Designing a nanobody against a replication-associated protein

The target is a replication-associated protein from Eubacteriales that contains an ORF2/G2P domain. The sequence used here may be just one domain of the protein.

Target sequence: MLYQKQECNGPLYQMCLYSMGTMPGMSPRQRAGRRRTTDAAKQEINRRQRKWRLMQLICANFRSGHDLFVCLTYAPDANRARALEKFHAKMKAAYKKLGLTYKYIAVTEEHDMDGEPVRLHHHLIISGAADMRLAETVRACWPYGHADVRTLREGADFFEDTALYLLKEDKHKARGARRYSTSRNLTPPADPVRLRLPEEAEPETPPGVKIVENVRNANEFGRYEIMVGRIYDHKAFDAWWQIQRRRAAPDPWERLRRRRQRKV

The binder is a nanobody of 114 residues, numbered sequentially along its chain rather than by an antibody convention.

Starting sequence: DVQLQESGGGLVQAGGSLRLSCAASGSISTFDAMGWWRQAPGKEREFVARIFGDGEKVLADSVKGRFTISIDSAENTLALQMNRLKPEDTAVYYCFAALGRFYWGQGTQVTVSS

Predicted structure:
Amino acid sequence: MLYQKQECNGPLYQMCLYSMGTMPGMSPRQRAGRRRTTDAAKQEINRRQRKWRLMQLICANFRSGHDLFVCLTYAPDANRARALEKFHAKMKAAYKKLGLTYKYIAVTEEHDMDGEPVRLHHHLIISGAADMRLAETVRACWPYGHADVRTLREGADFFEDTALYLLKEDKHKARGARRYSTSRNLTPPADPVRLRLPEEAEPETPPGVKIVENVRNANEFGRYEIMVGRIYDHKAFDAWWQIQRRRAAPDPWERLRRRRQRKV
Amino acid sequence: DVQLQESGGGLVQAGGSLRLSCAASGSISTFDAMGWWRQAPGKEREFVARIFGDGEKVLADSVKGRFTISIDSAENTLALQMNRLKPEDTAVYYCFAALGRFYWGQGTQVTVSS
Repeated sequence: MLYQKQECNGPLYQMCLYSMGTMPGMSPRQRAGRRRTTDAAKQEINRRQRKWRLMQLICANFRSGHDLFVCLTYAPDANRARALEKFHAKMKAAYKKLGLTYKYIAVTEEHDMDGEPVRLHHHLIISGAADMRLAETVRACWPYGHADVRTLREGADFFEDTALYLLKEDKHKARGARRYSTSRNLTPPADPVRLRLPEEAEPETPPGVKIVENVRNANEFGRYEIMVGRIYDHKAFDAWWQIQRRRAAPDPWERLRRRRQRKV
Repeated sequence: DVQLQESGGGLVQAGGSLRLSCAASGSISTFDAMGWWRQAPGKEREFVARIFGDGEKVLADSVKGRFTISIDSAENTLALQMNRLKPEDTAVYYCFAALGRFYWGQGTQVTVSS
């Protein structure tokens, strides 16, 4: 029996195909294998997952050429108390007057790439309207220093460079500490569509998707596939996607996750 | 550094048509988005139409069905075909492009007489 997990967030299509025995954390054997994983290996896996989740969140809420990438810095004598909180309040009020919805992802930074302390500053992704007047709005809402306003760029694929840049403080954060803050009105990454397939099944390439990466592995213990693609024809894709949603099966691990959450 | 130059503005009677063009100094295929905004006298700039790097087009509700946005790759120009023009369409029309920063043209006047 094969399990297929499919996710779609803005232009980003992702598929994972696996046999039950290849799924991490699903068996006592995988629990024992976890004790063999070094702390460095665990930290690298967690960092990759945080990057991936941030890319999905950006893809679900923001777009190149429409939205903004902002850096806020402080003048040496600026009153920093609750400055970012006050900035968000001013931005929300200003956007309401313009008939726009304010959305953001924000990171506060205190170190450079070499780990040396730097002046406190903030990087933000902010909803825009491809409207340079919003740069003036940002500057008016930030009296504490300088505001640098640029257009948000996806880069090669799915905001990976942006996500890595926003997570550069990750090495200075304690395990479990927040890496970034968000407005409460972001669309969360879409729920996965899950299918159960025969062992011999060959997953279909979705219509309207250009494959970016396709990795296939098979061994005596099972089969594992990853597919990542860019949706270039949303009309064709959306029709196909509705068929996938009607075929959906329950997450095979949902009951176990619910029991662990209820133990709190 | 991107430079944009609009052309094709002028005076036209209501119900008529105009075609605006925007020439760019850089390859249009590299832009994240291009489009048109307009500003009527005494009003703030308003969105008209946008085309994204992937080819998706968005038009303002006030111009849907009357205006068409397109790219001519051979001429490296952005175009706005404006049909069934109304006096309310009278404005200075600005080309814009997004590539790390926002870039604006100087604007071209469109005047629609009744």

The site spans three stretches of the target: a loop from R63 to D67 leading into a strand at L68, a loop from A129 to M132 ending at the helical R133, and a strand from D148 to T151 followed by L152 and R153. Every structure and every verdict on binding here comes from computation, not from experiment. The starting nanobody has no reliable modelled placement on the target.

The first mutant changes T to S at position 30, in CDR1, and R to T at position 101, in CDR3. Neither original residue has a known partner. This variant is predicted to bind the target worse than the start. It also lacks a dependable placement, so no contact explains the decline.

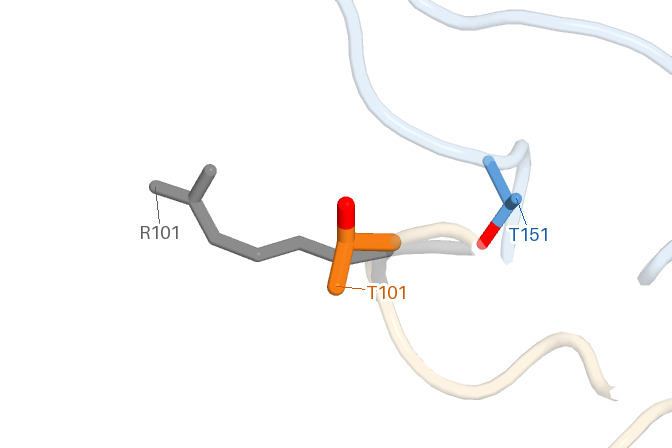
R to T at position 101 near target T151, with the old side chain in gray, the new one in orange and the target in blue. Here and below, any dashes link polar atoms that lie close in one sampled model; the text follows the consensus of the predictions, so the two can differ.

The next mutant, also made from the start, changes F to N at position 96 and G to L at position 100, both in CDR3 and without established contacts. Predicted affinity diminishes. One mutation removes an aromatic ring and the other adds hydrophobic bulk, but the complex remains too uncertain to blame either.

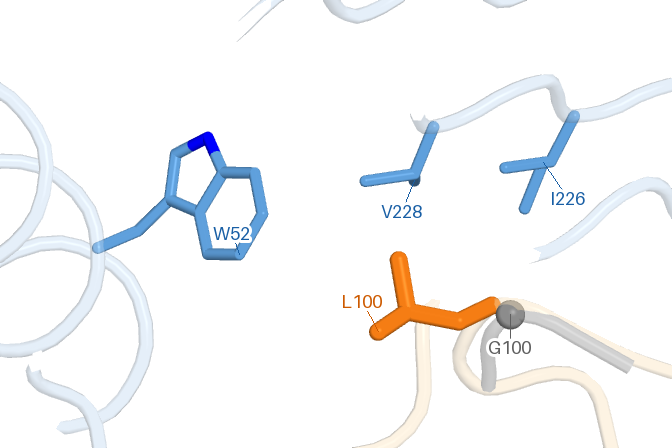
G to L at position 100 with target W52, I226 and V228, the old binder being laid onto the new pose.

Again from the start, change G to D at position 100 and R to Y at position 101, and what you get is an improvement in predicted binding. The nanobody now takes up a defined position. The backbone of its D100 hydrogen bonds to target T151, including that residue's backbone, while Y101 lies against target R150 and hydrogen bonds to it. Replacing a positive residue and adding a negative one plausibly suits a stretch bearing R150 and R153, although this mutant cannot divide the credit. Both mutations are carried forward in the best design so far.

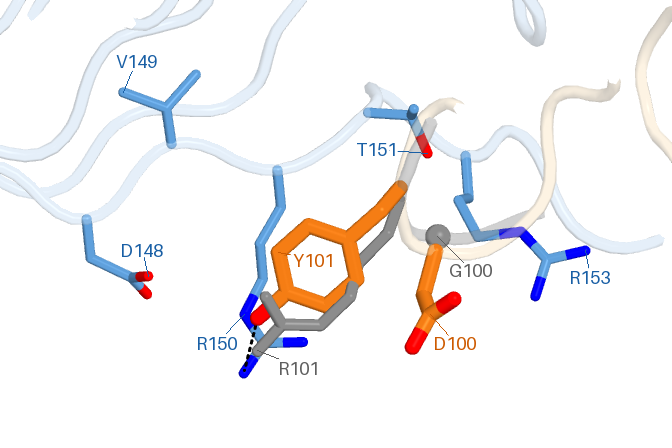
G to D at position 100 and R to Y at position 101, with target D148, V149, R150, T151 and R153.

The following mutant changes A to S at position 33, in CDR1, and V to Q at position 58, in CDR2. A33 rests against target G65, whereas V58 has no lasting contact. The variant is predicted to bind far worse, and its placement becomes uncertain. A polar hydroxyl may disturb the fit at G65, but either mutation could be responsible.

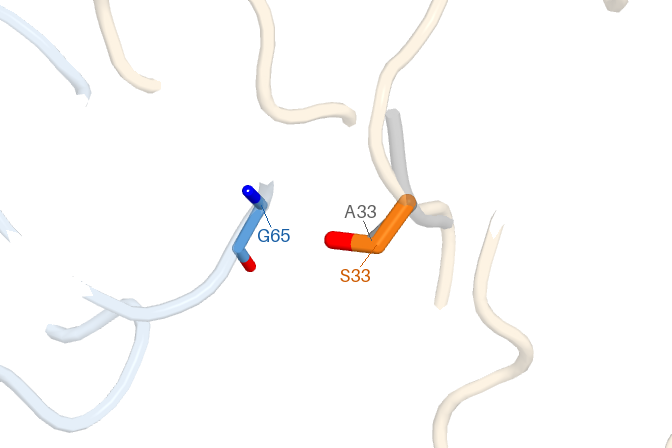
A to S at position 33 near target G65, with the variant laid onto the earlier design's pose.

Now take V to Q at position 58 alone, replacing the valine that has no regular partner. Predicted affinity improves greatly over the best design so far. Q58 only grazes target R63, and the larger changes lie elsewhere. Binder R45 now packs against target M132, and Y101 gains a hydrogen bond to D148 and contact with V149, while L99 loses contact with R153. The glutamine may help indirectly, by altering how the nanobody sits. It is kept, and the previous failure now points to S33 in that setting.

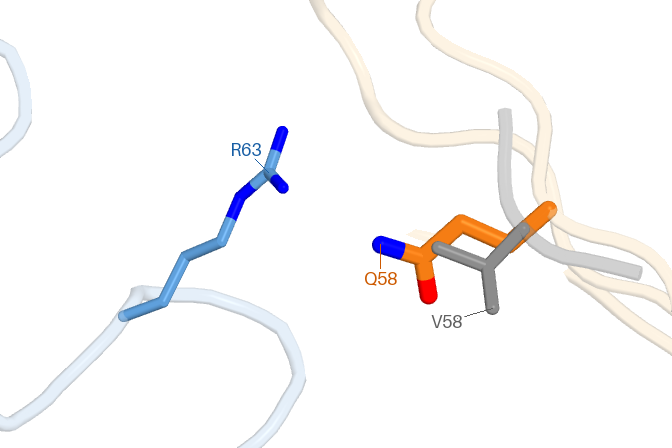
V to Q at position 58, with target R63.

The next mutation is D to G at position 100, where the aspartate's backbone bonds to target T151. Make this change and the result is a steep decline in predicted binding, with no trustworthy placement. Glycine has the same backbone bonding groups, so the side chain appears to matter. It may restrain the loop or supply useful negative charge near the target's arginines.

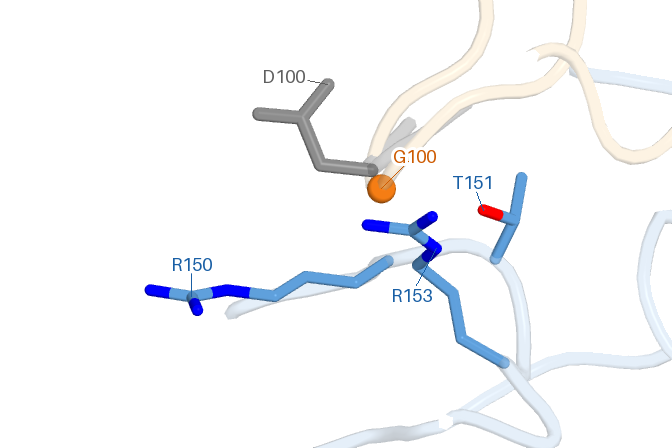
D to G at position 100, with target R150, T151 and R153.

Another mutant changes D to I at position 100, at the same link to target T151. This variant is predicted to bind far worse and cannot be placed reliably. Isoleucine is much less flexible than glycine, so restraint alone seems insufficient. Both results fit a preference for aspartate's particular shape or charge.

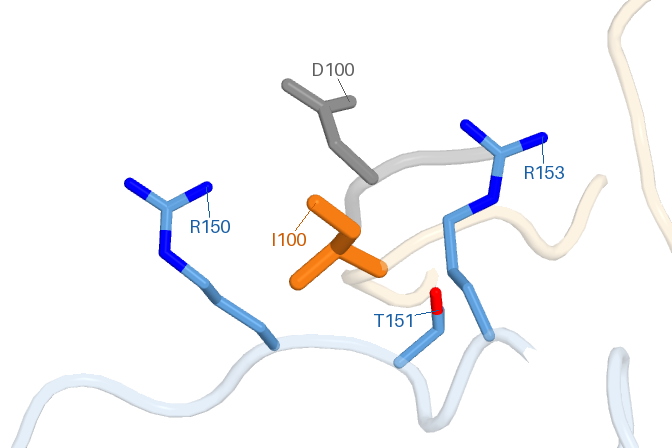
D to I at position 100 near target R150, T151 and R153, with the variant laid onto the earlier design's pose.

The next mutant combines A to S at position 33 with G to K at position 53, in CDR2. A33 touches target G65, and G53 has no consistent contact. Predicted affinity improves over the best design so far. S33 stays against G65 and adds a hydrogen bond to its backbone, and framework W37 gains contact with target M132. K53 finds no lasting partner, yet it is all that distinguishes this design from the failed one carrying S33 and Q58. It may shape CDR2 so that the serine fits, though the contacts do not show how. Both mutations are carried forward.

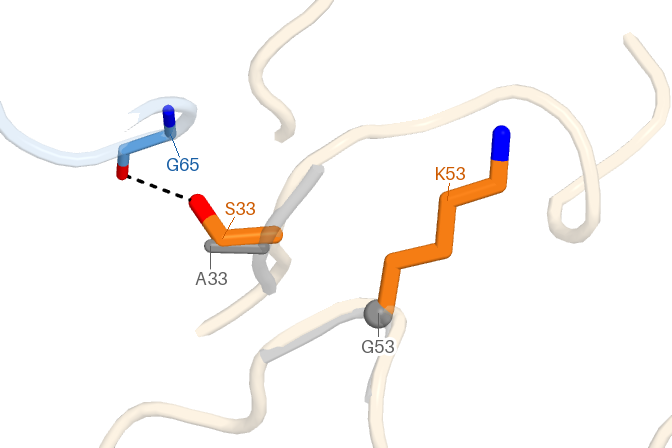
A to S at position 33 and G to K at position 53, with target G65.

Next come F to L at position 52, in CDR2, and F to Y at position 96. F52 lies against target R63 and H66, and F96 against A130. Introduce these and predicted binding falls sharply, leaving no well-defined complex. Leucine lacks a flat ring to lay against arginine and histidine, while tyrosine brings a hydroxyl to a nonpolar contact. Either could be costly.

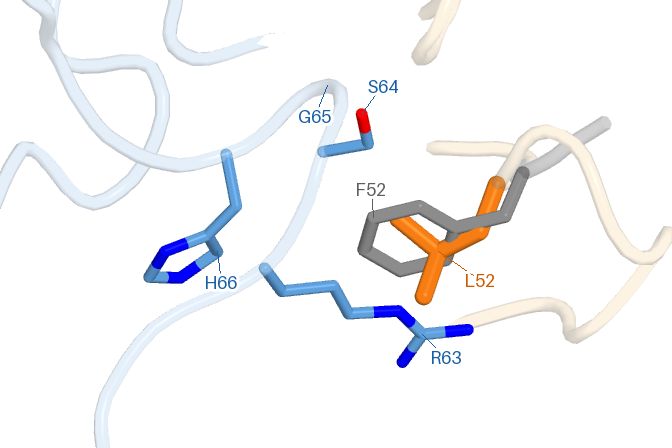
F to L at position 52 near target R63, S64, G65 and H66, with the variant laid onto the earlier design's pose.

A single mutation, F to I at position 52, alters that same contact with target R63 and H66. The variant is predicted to bind far worse, and its position on the target is unresolved. With no second mutation to share the blame, hydrophobicity alone appears inadequate here. The broad aromatic face is probably what suits these planar side chains.

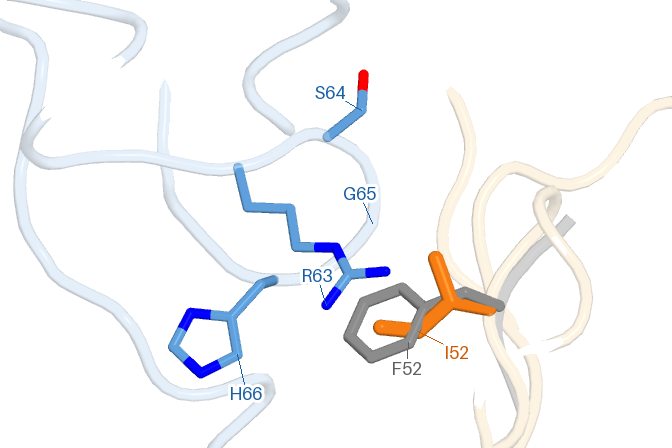
F to I at position 52 near target R63, S64, G65 and H66, with the variant laid onto the earlier design's pose.

The following mutant changes F to E at position 52 and E to D at position 56, also in CDR2. Beside the ring's contact with target R63 and H66, E56 forms a salt bridge with R63. Predicted affinity is greatly diminished, and no dependable placement emerges. An added acid might seem to suit R63, but it comes at the cost of the ring, and the shorter D56 may not reach the arginine. The two effects cannot be separated.

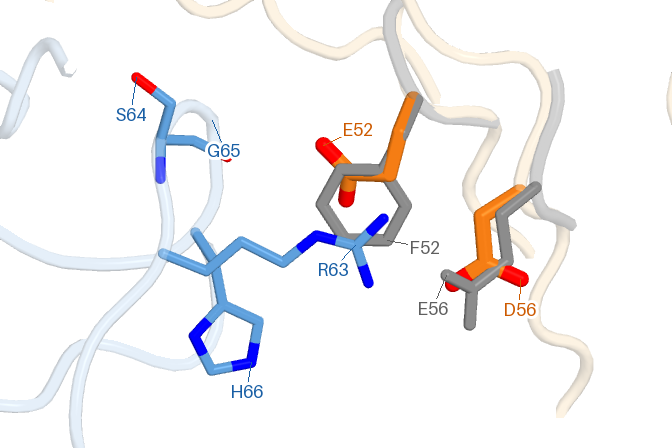
F to E at position 52 and E to D at position 56 near target R63, S64, G65 and H66, with the variant laid onto the earlier design's pose.

Consider D to T at position 54, in CDR2, with F to M at position 102, in CDR3. D54 makes a salt bridge with target R63, and F102 nestles among G65, H66, L68, A130 and T151. These mutations bring a large decline in predicted binding and leave the complex undefined. Threonine gives up the charge pairing, and flexible methionine may poorly replace a ring that joins all three stretches of the site. Neither loss is tested alone.

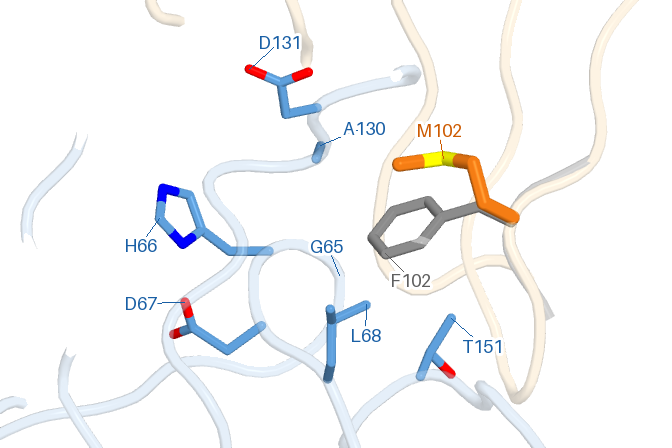
F to M at position 102 near target G65, H66, D67, L68, A130, D131 and T151, with the variant laid onto the earlier design's pose.

The next mutant pairs F to I at position 52 with L to T at position 99, in CDR3. F52 contacts target R63 and H66, and the backbone of L99 hydrogen bonds to T151. The variant is predicted to bind far worse, again without a reliable placement. Since I52 is already damaging alone, this shows only that T99 does not rescue it.

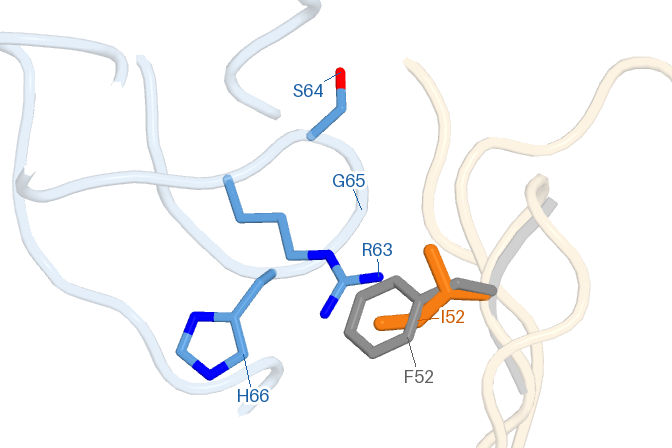
F to I at position 52 near target R63, S64, G65 and H66, with the variant laid onto the earlier design's pose.

Another mutant changes R to Q at position 50, in CDR2, and L to M at position 99. R50 hydrogen bonds to the backbone of target A129, and L99 bonds through its own backbone to T151. Predicted affinity drops far below that of the best design so far, although the nanobody keeps a defined position. M99 preserves the bond to T151. Q50 bonds instead to H66 and the backbone of G65, and framework W37 and Y94 both lose contact with target M132. The long arginine may hold the loop bearing M132 against the framework, but a contribution from M99 cannot be excluded.

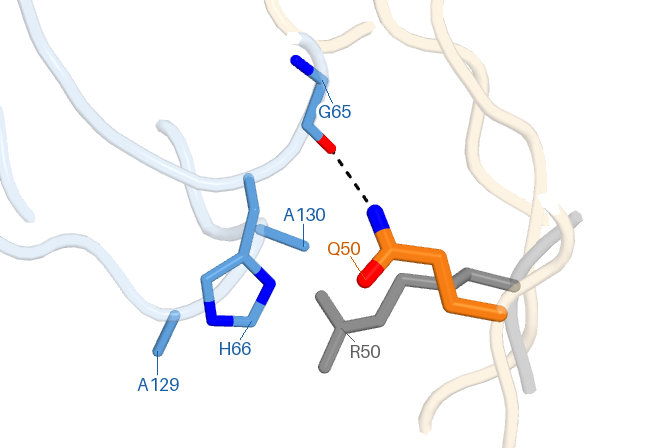
R to Q at position 50, with target G65, H66, A129 and A130.

Now change F to M at position 52 and Y to L at position 101. F52 rests on target R63 and H66, while Y101 lies along D148, V149 and R150 and hydrogen bonds to D148 and R150. The result is a severe decline in predicted binding, with no credible placement. Both rings are gone, and leucine's side chain cannot form hydrogen bonds. This fits the other losses at position 52, so the separate cost at position 101 is unknown.

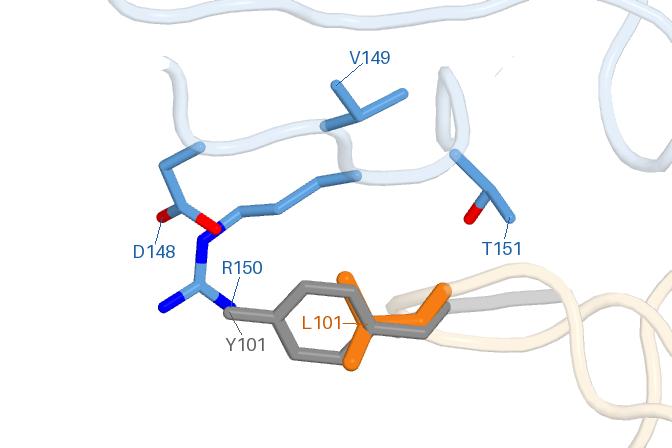
Y to L at position 101 near target D148, V149, R150 and T151, with the variant laid onto the earlier design's pose.

The best design overall carries S33, K53, Q58, D100 and Y101. It is predicted to bind far better than the start, and its interface is modelled with confidence.

Final sequence: DVQLQESGGGLVQAGGSLRLSCAASGSISTFDSMGWWRQAPGKEREFVARIFKDGEKQLADSVKGRFTISIDSAENTLALQMNRLKPEDTAVYYCFAALDYFYWGQGTQVTVSS

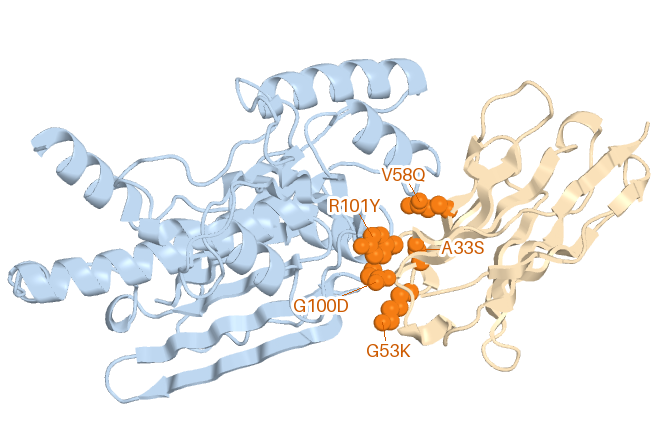
The final complex, with the target in pale blue, the binder in pale orange and side chains that differ from the start as orange spheres.

The predictions favor a binder that engages all three stretches of the site. At the target's R63 loop, they favor the aromatic F52, with the acids D54 and E56 pairing with R63 and a small S33, accompanied by K53, bonding to G65. Along the target's strand, they favor backbone bonds from positions 99 and 100 to T151, aspartate at 100, and a ring with a hydroxyl at 101. The binder's D32 pairs with target R153, and F102 fills the space between the stretches.

At the target's other loop, the modelled interface uses the long R50 to reach A129, F96 to cover A130, and framework W37, R45, Y94 and W104 to surround M132, with E44 pairing with R133. These framework residues are never mutated, so their importance is inferred from contacts. Q58 is favored despite hardly touching the target. The clearest things to avoid are losing the ring at position 52 and placing glycine or isoleucine at 100. Changes to R50, D54, E56, F96, Y101 and F102 also look risky, although each appears only alongside another mutation.